The target is a DUF222 domain-containing protein from Agromyces.

Target sequence: MGDPVVDRATVKRRRLEAAEELSMLLGDTTACAIAKDGRSYPAGKFHEGRIAALGDLMRRIDADSTAERIADAAVELRAEWEHRVVPGGGESRDWESYRAGGVQALGEFALRGA

Starting minibinder sequence: NLELRKITKKEKKTLKAAYKISEKTDSPDLKEVHSEFIREKLKFYLGLSDFGESEEGKKILEAFLNQ

Predicted complex (target, then binder):
């Protein structure tokens, strides 16, 4: 009774928060800095991973999905994200940050565990 | 003309970054969520309950950001 009910709107709100965080992080940079070297900052990639993973979660659930269904989907997706192959032997900091972001975001919803 | 709510310099920079992401990204996820973030903020600043996703909305965004 005391805990908020997790629903699809909760996932959407968390995803919008990640988008705001990315935009705030990049808001003090010029367009030149964003395009610099064709790479983003690892911190930016972390938030991009959160956005992508929560998008995956939203695509697996409906407006009527229960908190239990959402948690189950999050567990499945987190396992998929954890097993993504790291190109070139796992050396890219951007890739590692992106995967970590997705795992972190899904972990927040995979609270029911088993 | 609509009466615009005040926007801070930091909020303006954040919206400019979100607009650039929504325009330049190859990621459907980033494009979708940043477009929605922008729409939600424009509704707030413009006091509109159902501001369009139309060309009119884009013009207002550009005018708002370029003051």
């Amino acid at each position: 009774m005391g805990d908020p009910v997790v629903d699809r709107a909760t996932v959407k709100r968390r995803r919008l928060e990640a988008a705001e965080e990315l935009s705030m992080l990049l808001g003090d940079t010029t367009a030149c800095a964003i395009a610099k070297d064709g790479r983003s900052y690892p911190a930016g990639k972390f938030h991009e991973g959160r956005i992508a993973a929560l998008g995956d979660l939203m695509r697996r659930i409906d407006a009527d999905s229960t908190a239990e269904r959402i948690a189950d989907a999050a567990v499945e997706l987190r396992a998929e994200w954890e097993h993504r192959v790291v190109p070139g032997g796992g050396e890219s900091r951007d890739w590692e940050s992106y995967r970590a972001g997705g795992v972190q975001a899904l972990g927040e919803f995979a609270l029911r565990g088993a | 003309n609509l009466e615009l709510r005040k926007i801070t310099k930091k909020e303006k920079k954040t919206l400019k970054a979100a607009y650039k992401i929504s325009e330049k990204t190859d990621s459907p996820d980033l494009k979708e969520v940043h477009s929605e973030f922008i729409r939600e903020k424009l509704k707030f600043y413009l006091g509109l309950s159902d501001f369009g996703e139309s060309e009119e909305g884009k013009k207002i965004l550009e005018a708002f950001l370029n003051q």

All structures and binding effects here are computed predictions, not measurements.

## Round 1: E3M, L48V

Model output for E3M with L48V: improved binding to the target. Both are binder loop positions with no lasting target contact before or after, so the contacts do not explain the gain. The variant replaces the starting design as the reference, the best design so far.

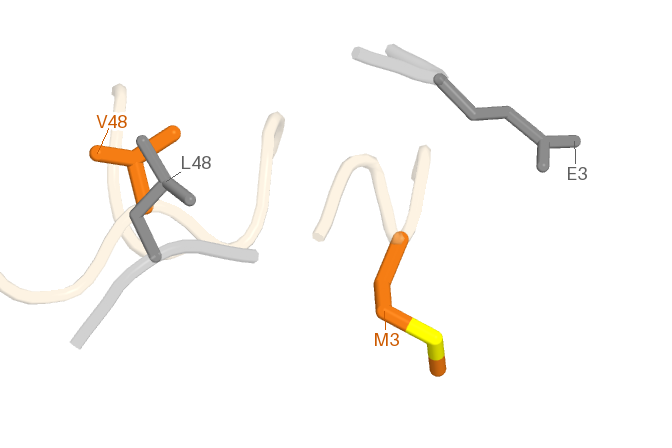
E3M and L48V, with the old binder overlaid on the new pose, old side chains in gray and new ones in orange; target residues, blue in close-ups, are too distant to appear. Dashes in these pictures mark polar contacts in a single prediction; some don't hold up in repeat predictions, and the text doesn't count them.

## Round 2: K13R, D29F, L30M

Variant K13R/D29F/L30M behaves as a severely compromised binder in the prediction, and cannot be placed reliably on the target. In the reference, binder K13 grazes target G27, D29 forms salt bridges with target R15 and R59, and L30 rests against target E48 and I51. Phenylalanine cannot pair with those arginines, a plausible cause, though the other substitutions may contribute.

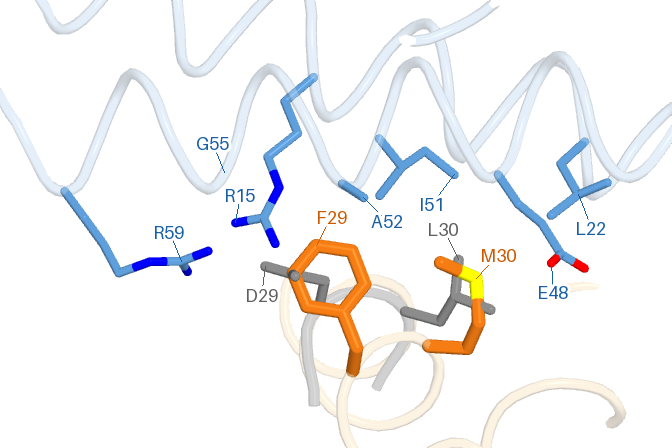
D29F and L30M with target R15, E48, I51 and R59.

## Round 3: S49P

With the reference as the baseline, S49P leaves predicted affinity about level. Proline restricts the backbone, but neither it nor the serine in this binder loop engages the target. The reference stays.

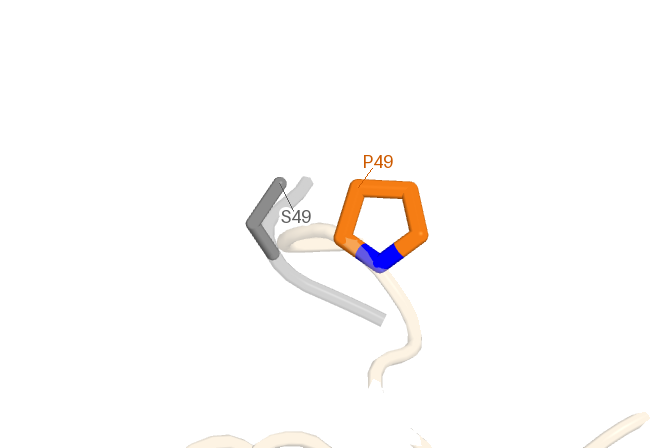
S49P, with the old binder overlaid on the new pose and no target residue in range.

## Round 4: K13T, V33W, F37Y

Model output for K13T, V33W and F37Y together: greatly impaired binding, with no dependable pose. Binder V33 in helix 2 normally nestles among target R15, L16, A19 and I51, where tryptophan may be too bulky. The variant also alters binder F37, which lies against target E20, and K13, beside target G27, so the cause is not isolated.

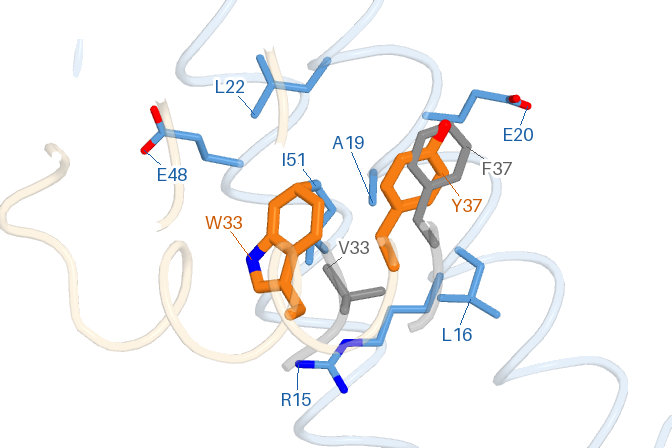
V33W and F37Y with target R15, L16, A19, E20 and I51.

## Round 5: K24E, V33A, L46F

Variant K24E/V33A/L46F behaves as an improved binder in the model. Binder positions 24 and 46 make no persistent target contact in either form. Alanine at 33 still touches target R15 but gives up the valine's contacts with L16, A19 and I51, and binder K20 comes near the like-charged target K36.

Neither change is an obvious benefit. A smaller residue at 33 may let helix 2 settle more comfortably, but no single substitution can be credited. All three enter the reference.

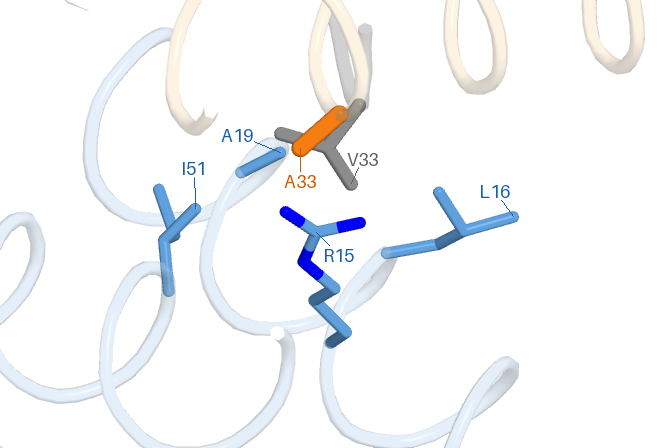
V33A with target R15, L16, A19 and I51.

## Round 6: A18T, H34V

Against the reference, A18T with H34V sharply lowers predicted affinity. Binder H34 lies against target A19 and hydrogen bonds to its backbone and to target S23. Valine has no polar side-chain atoms and only brushes A19. In helix 1, threonine at 18 presses against S23 and hydrogen bonds to it, where alanine hardly reached it. The lost histidine bonds, crowding at 18, or both could explain the drop.

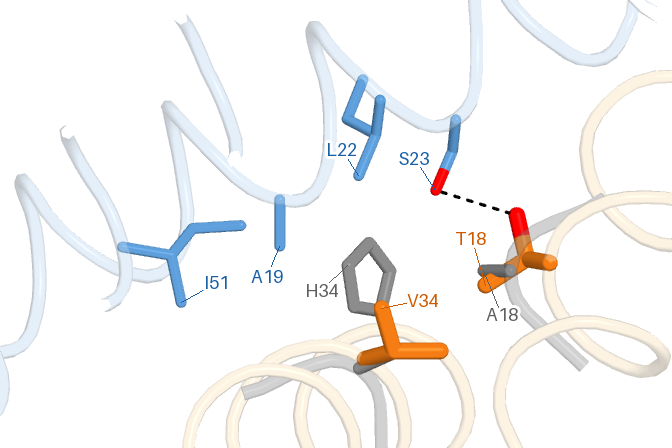
H34V and A18T with target A19, L22, S23 and I51.

## Round 7: K16R, S49P

Model output for K16R with S49P: essentially unaltered binding. K16R keeps a positive charge on binder helix 1, and neither position engages the target. Binder K20 is no longer close to target K36, with no evident benefit, and the reference is unchanged.

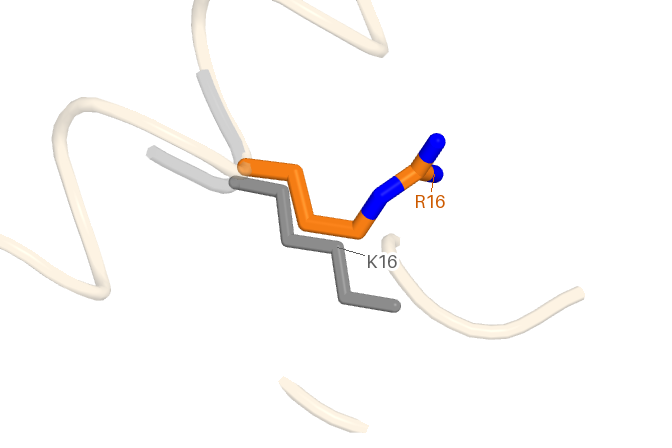
K16R, with no target residue near enough to draw.

## Round 8: L2K

Variant L2K is predicted to bind about as well as the reference. It trades a hydrophobic side chain for a charged one at the binder's N-terminus, where neither holds a target contact. It is not carried forward.

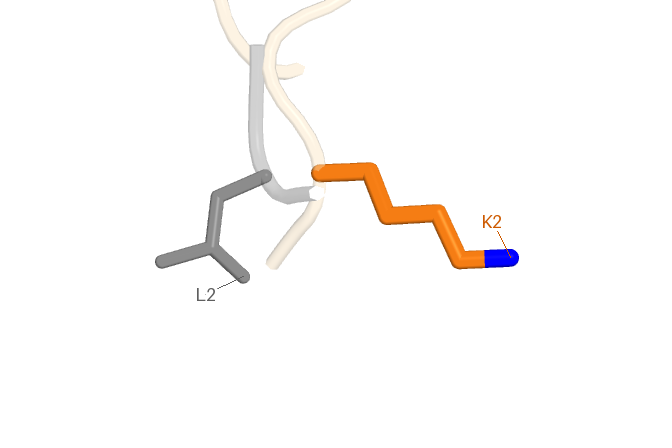
L2K, with no target residue in range.

## Round 9: D29F, L30V

Relative to the reference, D29F with L30V lowers predicted affinity. Phenylalanine keeps the contact of binder D29 with target A52, but loses the salt bridges to target R15 and R59 and a backbone hydrogen bond to R15. Valine at 30 still meets target E48.

Elsewhere, binder A33 loses touch with target R15, while binder I21 and H34 pick up target S23 and L22, respectively. As in round 2, removing the carboxylate is the likeliest cause, although position 30 changes both times.

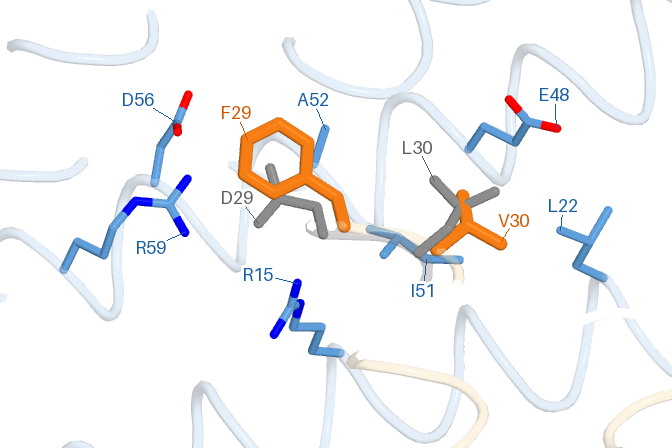
D29F and L30V with target R15, E48, A52 and R59.

## Round 10: L2K, E11M, S22A

Model output for L2K, E11M and S22A together: binding much like that of the reference. Methionine at 11 in binder helix 1 just reaches target E20, while positions 2 and 22 stay clear of the target. So light a touch apparently adds little, and none of these is kept.

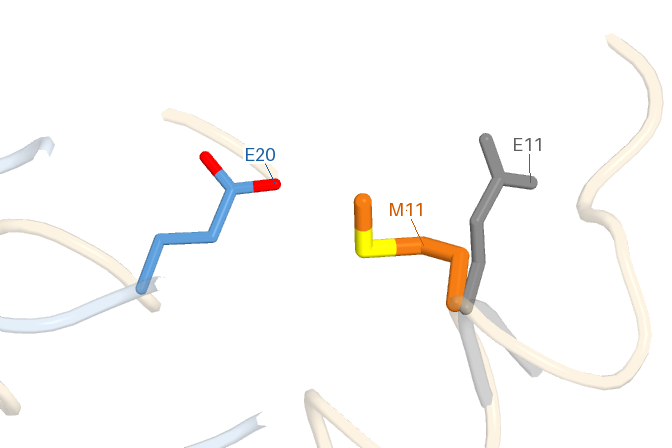
E11M with target E20.

## Round 11: E36K, E40R

Variant E36K/E40R behaves as a badly compromised binder in the model. Binder E36 lies along target K12 and L16 and forms a salt bridge with K12, while E40 skims L16. Neither replacement maintains a target contact. Reversing both charges probably turns attraction into repulsion near the target's K12 and R15.

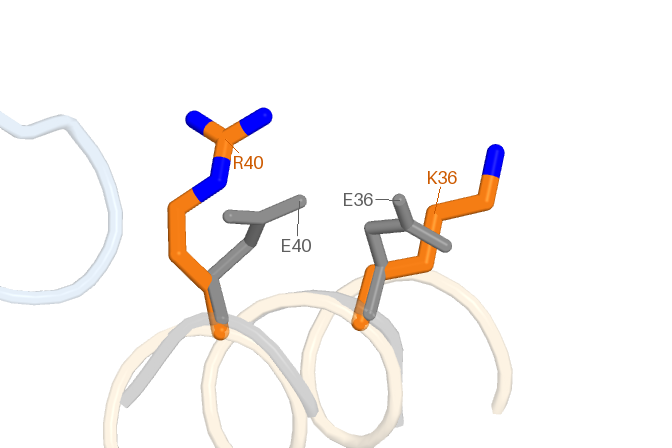
E36K and E40R, with the old binder overlaid on the new pose and no target residue in range.

## Round 12: F51W

With the reference as the baseline, F51W raises predicted affinity. Neither aromatic side chain in this binder loop has a stable contact with the target. An effect on the binder's own fold is possible, but the contacts offer no explanation. F51W joins the reference.

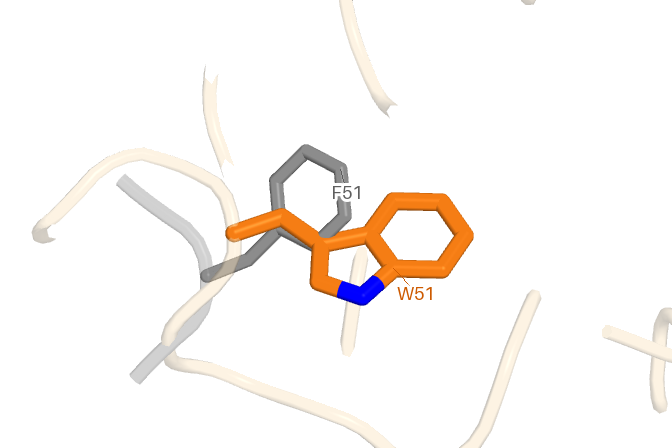
F51W, with no target residue near enough to draw.

## Round 13: A33L, E36Q

Model output for A33L with E36Q: heavily impaired binding, and the binder's placement becomes uncertain. Leucine adds bulk where binder A33 meets target R15. Glutamine is about the size of E36 but lacks the charge for its salt bridge with target K12. Either change could unsettle helix 2.

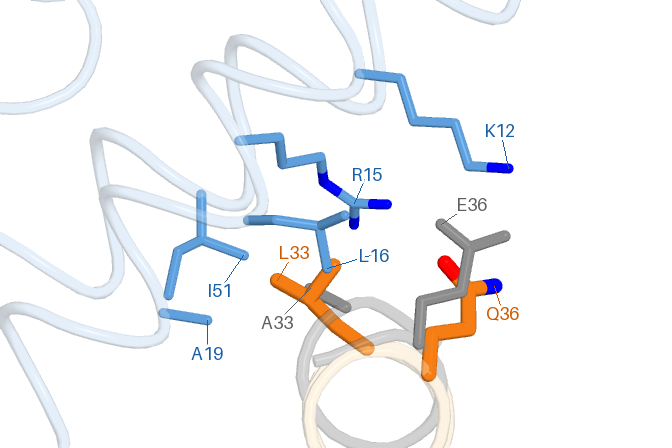
A33L and E36Q with target K12, R15, L16, A19 and I51.

## Round 14: A18E

Variant A18E is predicted to be a far weaker binder. Like threonine in round 6, glutamate leans on target S23 and hydrogen bonds to it. The neighboring contacts rearrange: binder T14 loses target S23 and M24, binder I21 moves from target L22 to S23, and binder H34 gains L22.

This substitution comes alone, so the loss belongs to position 18. A side chain larger than alanine seems to shift helix 1, at a cost the new hydrogen bond does not repay.

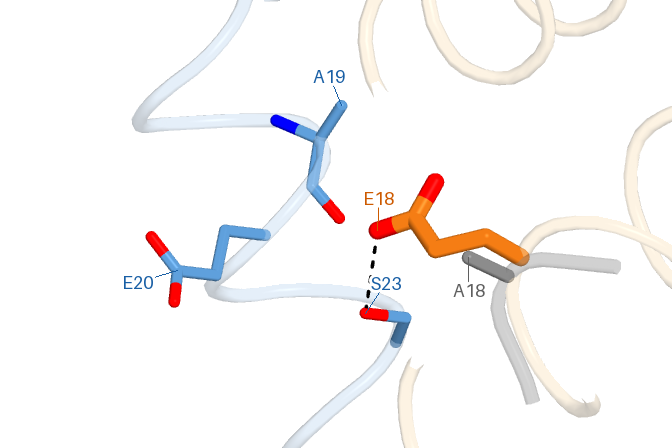
A18E with target A19, E20 and S23.

## Round 15: E32D

Compared with the reference, E32D keeps predicted affinity near baseline. The shorter aspartate in binder helix 2 still forms the salt bridge to target R15, suggesting that either acid has enough reach. The reference retains E32.

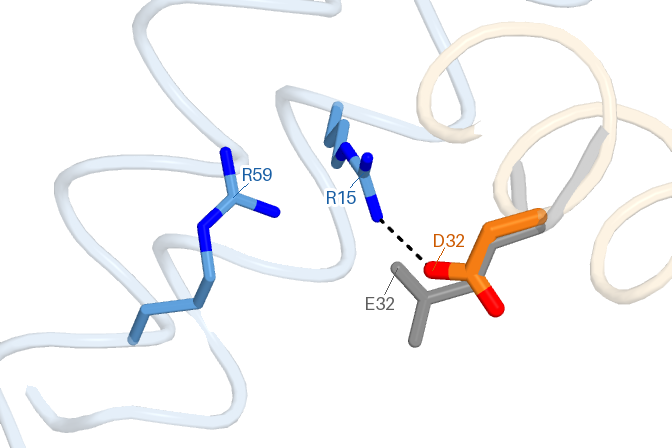
E32D with target R15 and R59.

## Round 16: A33L, E40G

Model output for A33L with E40G: strongly impaired binding. Leucine reaches target L16, A19 and I51 as well as R15, glycine drops the faint contact of E40 with L16, and binder K41 gains a salt bridge to target E20. Meanwhile binder D29 loses its salt bridge to target R59, its backbone hydrogen bond to R15 and its contact with A52.

Leucine may wedge that end of helix 2 away, which would fit the other results at 33. Glycine could also weaken the helix.

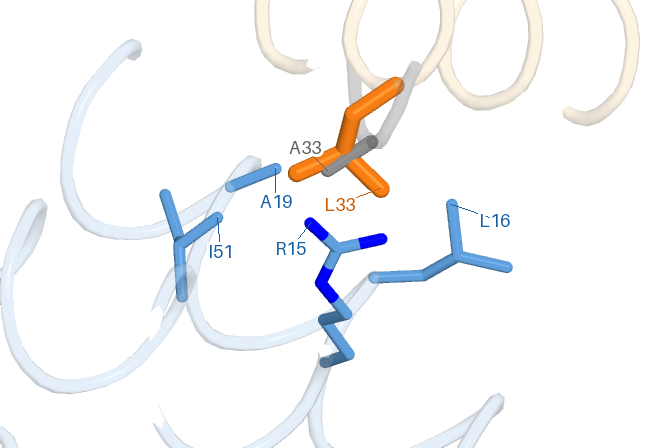
A33L with target R15, L16, A19 and I51.

## Round 17: D29R, H34Y, E36A

Variant D29R/H34Y/E36A behaves as a much poorer binder in the prediction. Arginine at 29 finds a salt bridge with target D56, but forfeits those with R15 and R59 and sits near the like charges of target R59 and R84. Alanine at 36 cannot pair with target K12, although binder E40 now does.

Tyrosine at 34 preserves the hydrogen bonds to target A19 and S23 and adds contact with L22 and I51. Binder F37 gains target L16 and A19, while binder I21 loses L22. Removing both acids probably outweighs the added packing, and the tyrosine's own effect is unresolved.

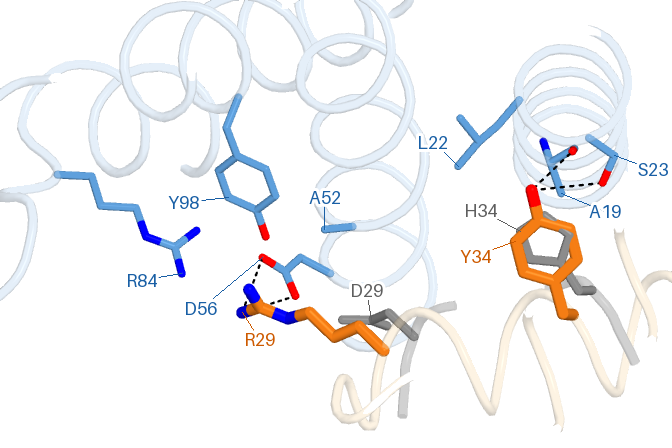
D29R and H34Y with target A19, L22, S23, D56 and R84.

## Round 18: L30K, F37R

Against the reference, L30K with F37R greatly reduces predicted affinity and yields no trustworthy pose. Binder L30 normally contacts target E48 and I51, and F37 lies against target E20. Although those glutamates might seem to invite positive partners, the result suggests that nonpolar packing matters more at one or both sites, or that added positive charge suits helix 2 poorly.

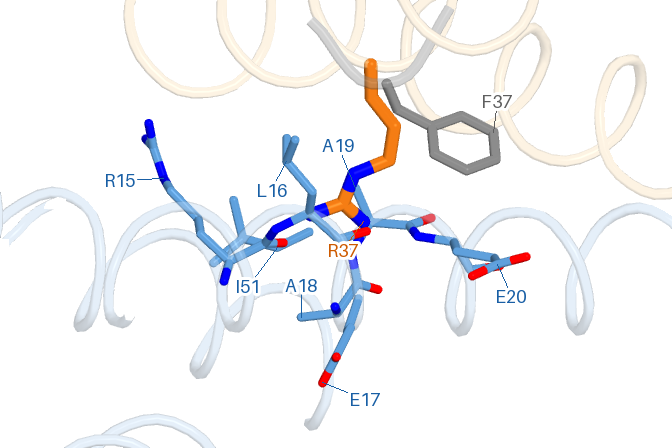
F37R, with the variant overlaid on the earlier design's pose, and target L16, A19 and E20.

## The final design

The best design overall is the reference from round 12, carrying E3M, K24E, V33A, L46F, L48V and F51W. It is predicted to bind far better than the start, with a confidently modelled interface. Only V33A is at a position that contacts the target, so contacts leave much of the gain unexplained.

Final sequence: NLMLRKITKKEKKTLKAAYKISEETDSPDLKEAHSEFIREKLKFYFGVSDWGESEEGKKILEAFLNQ

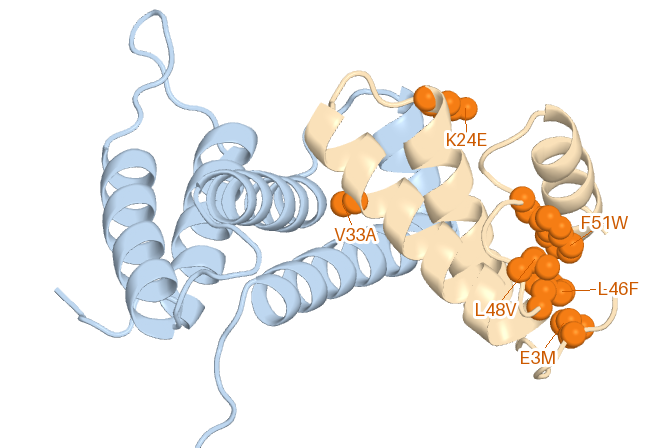
The final complex, with the target in pale blue, the binder in pale orange and side chains that differ from the start as orange spheres.

## What the target wants

The predictions favor acidic side chains on binder helix 2: D29 for target R15 and R59, glutamate or aspartate at 32 for R15, and E36 for K12. They also favor nonpolar L30 against target E48 and I51, aromatic F37 against target E20, and a residue at 34, such as histidine, that can hydrogen bond to the target's A19 backbone and S23. On helix 1, binder T14, A17 and I21 provide the packing against target L22, S23, M24 and L26.

Alanine is the favored choice at binder positions 18 and 33. The changes to avoid are added bulk at those sites, neutral or positive residues at 29 and 36, and positive charges in place of L30 and F37. Apart from position 18, these cautions rest on combined substitutions. Extra contacts alone are a poor guide, since several variants gain them and are still predicted to bind much more weakly.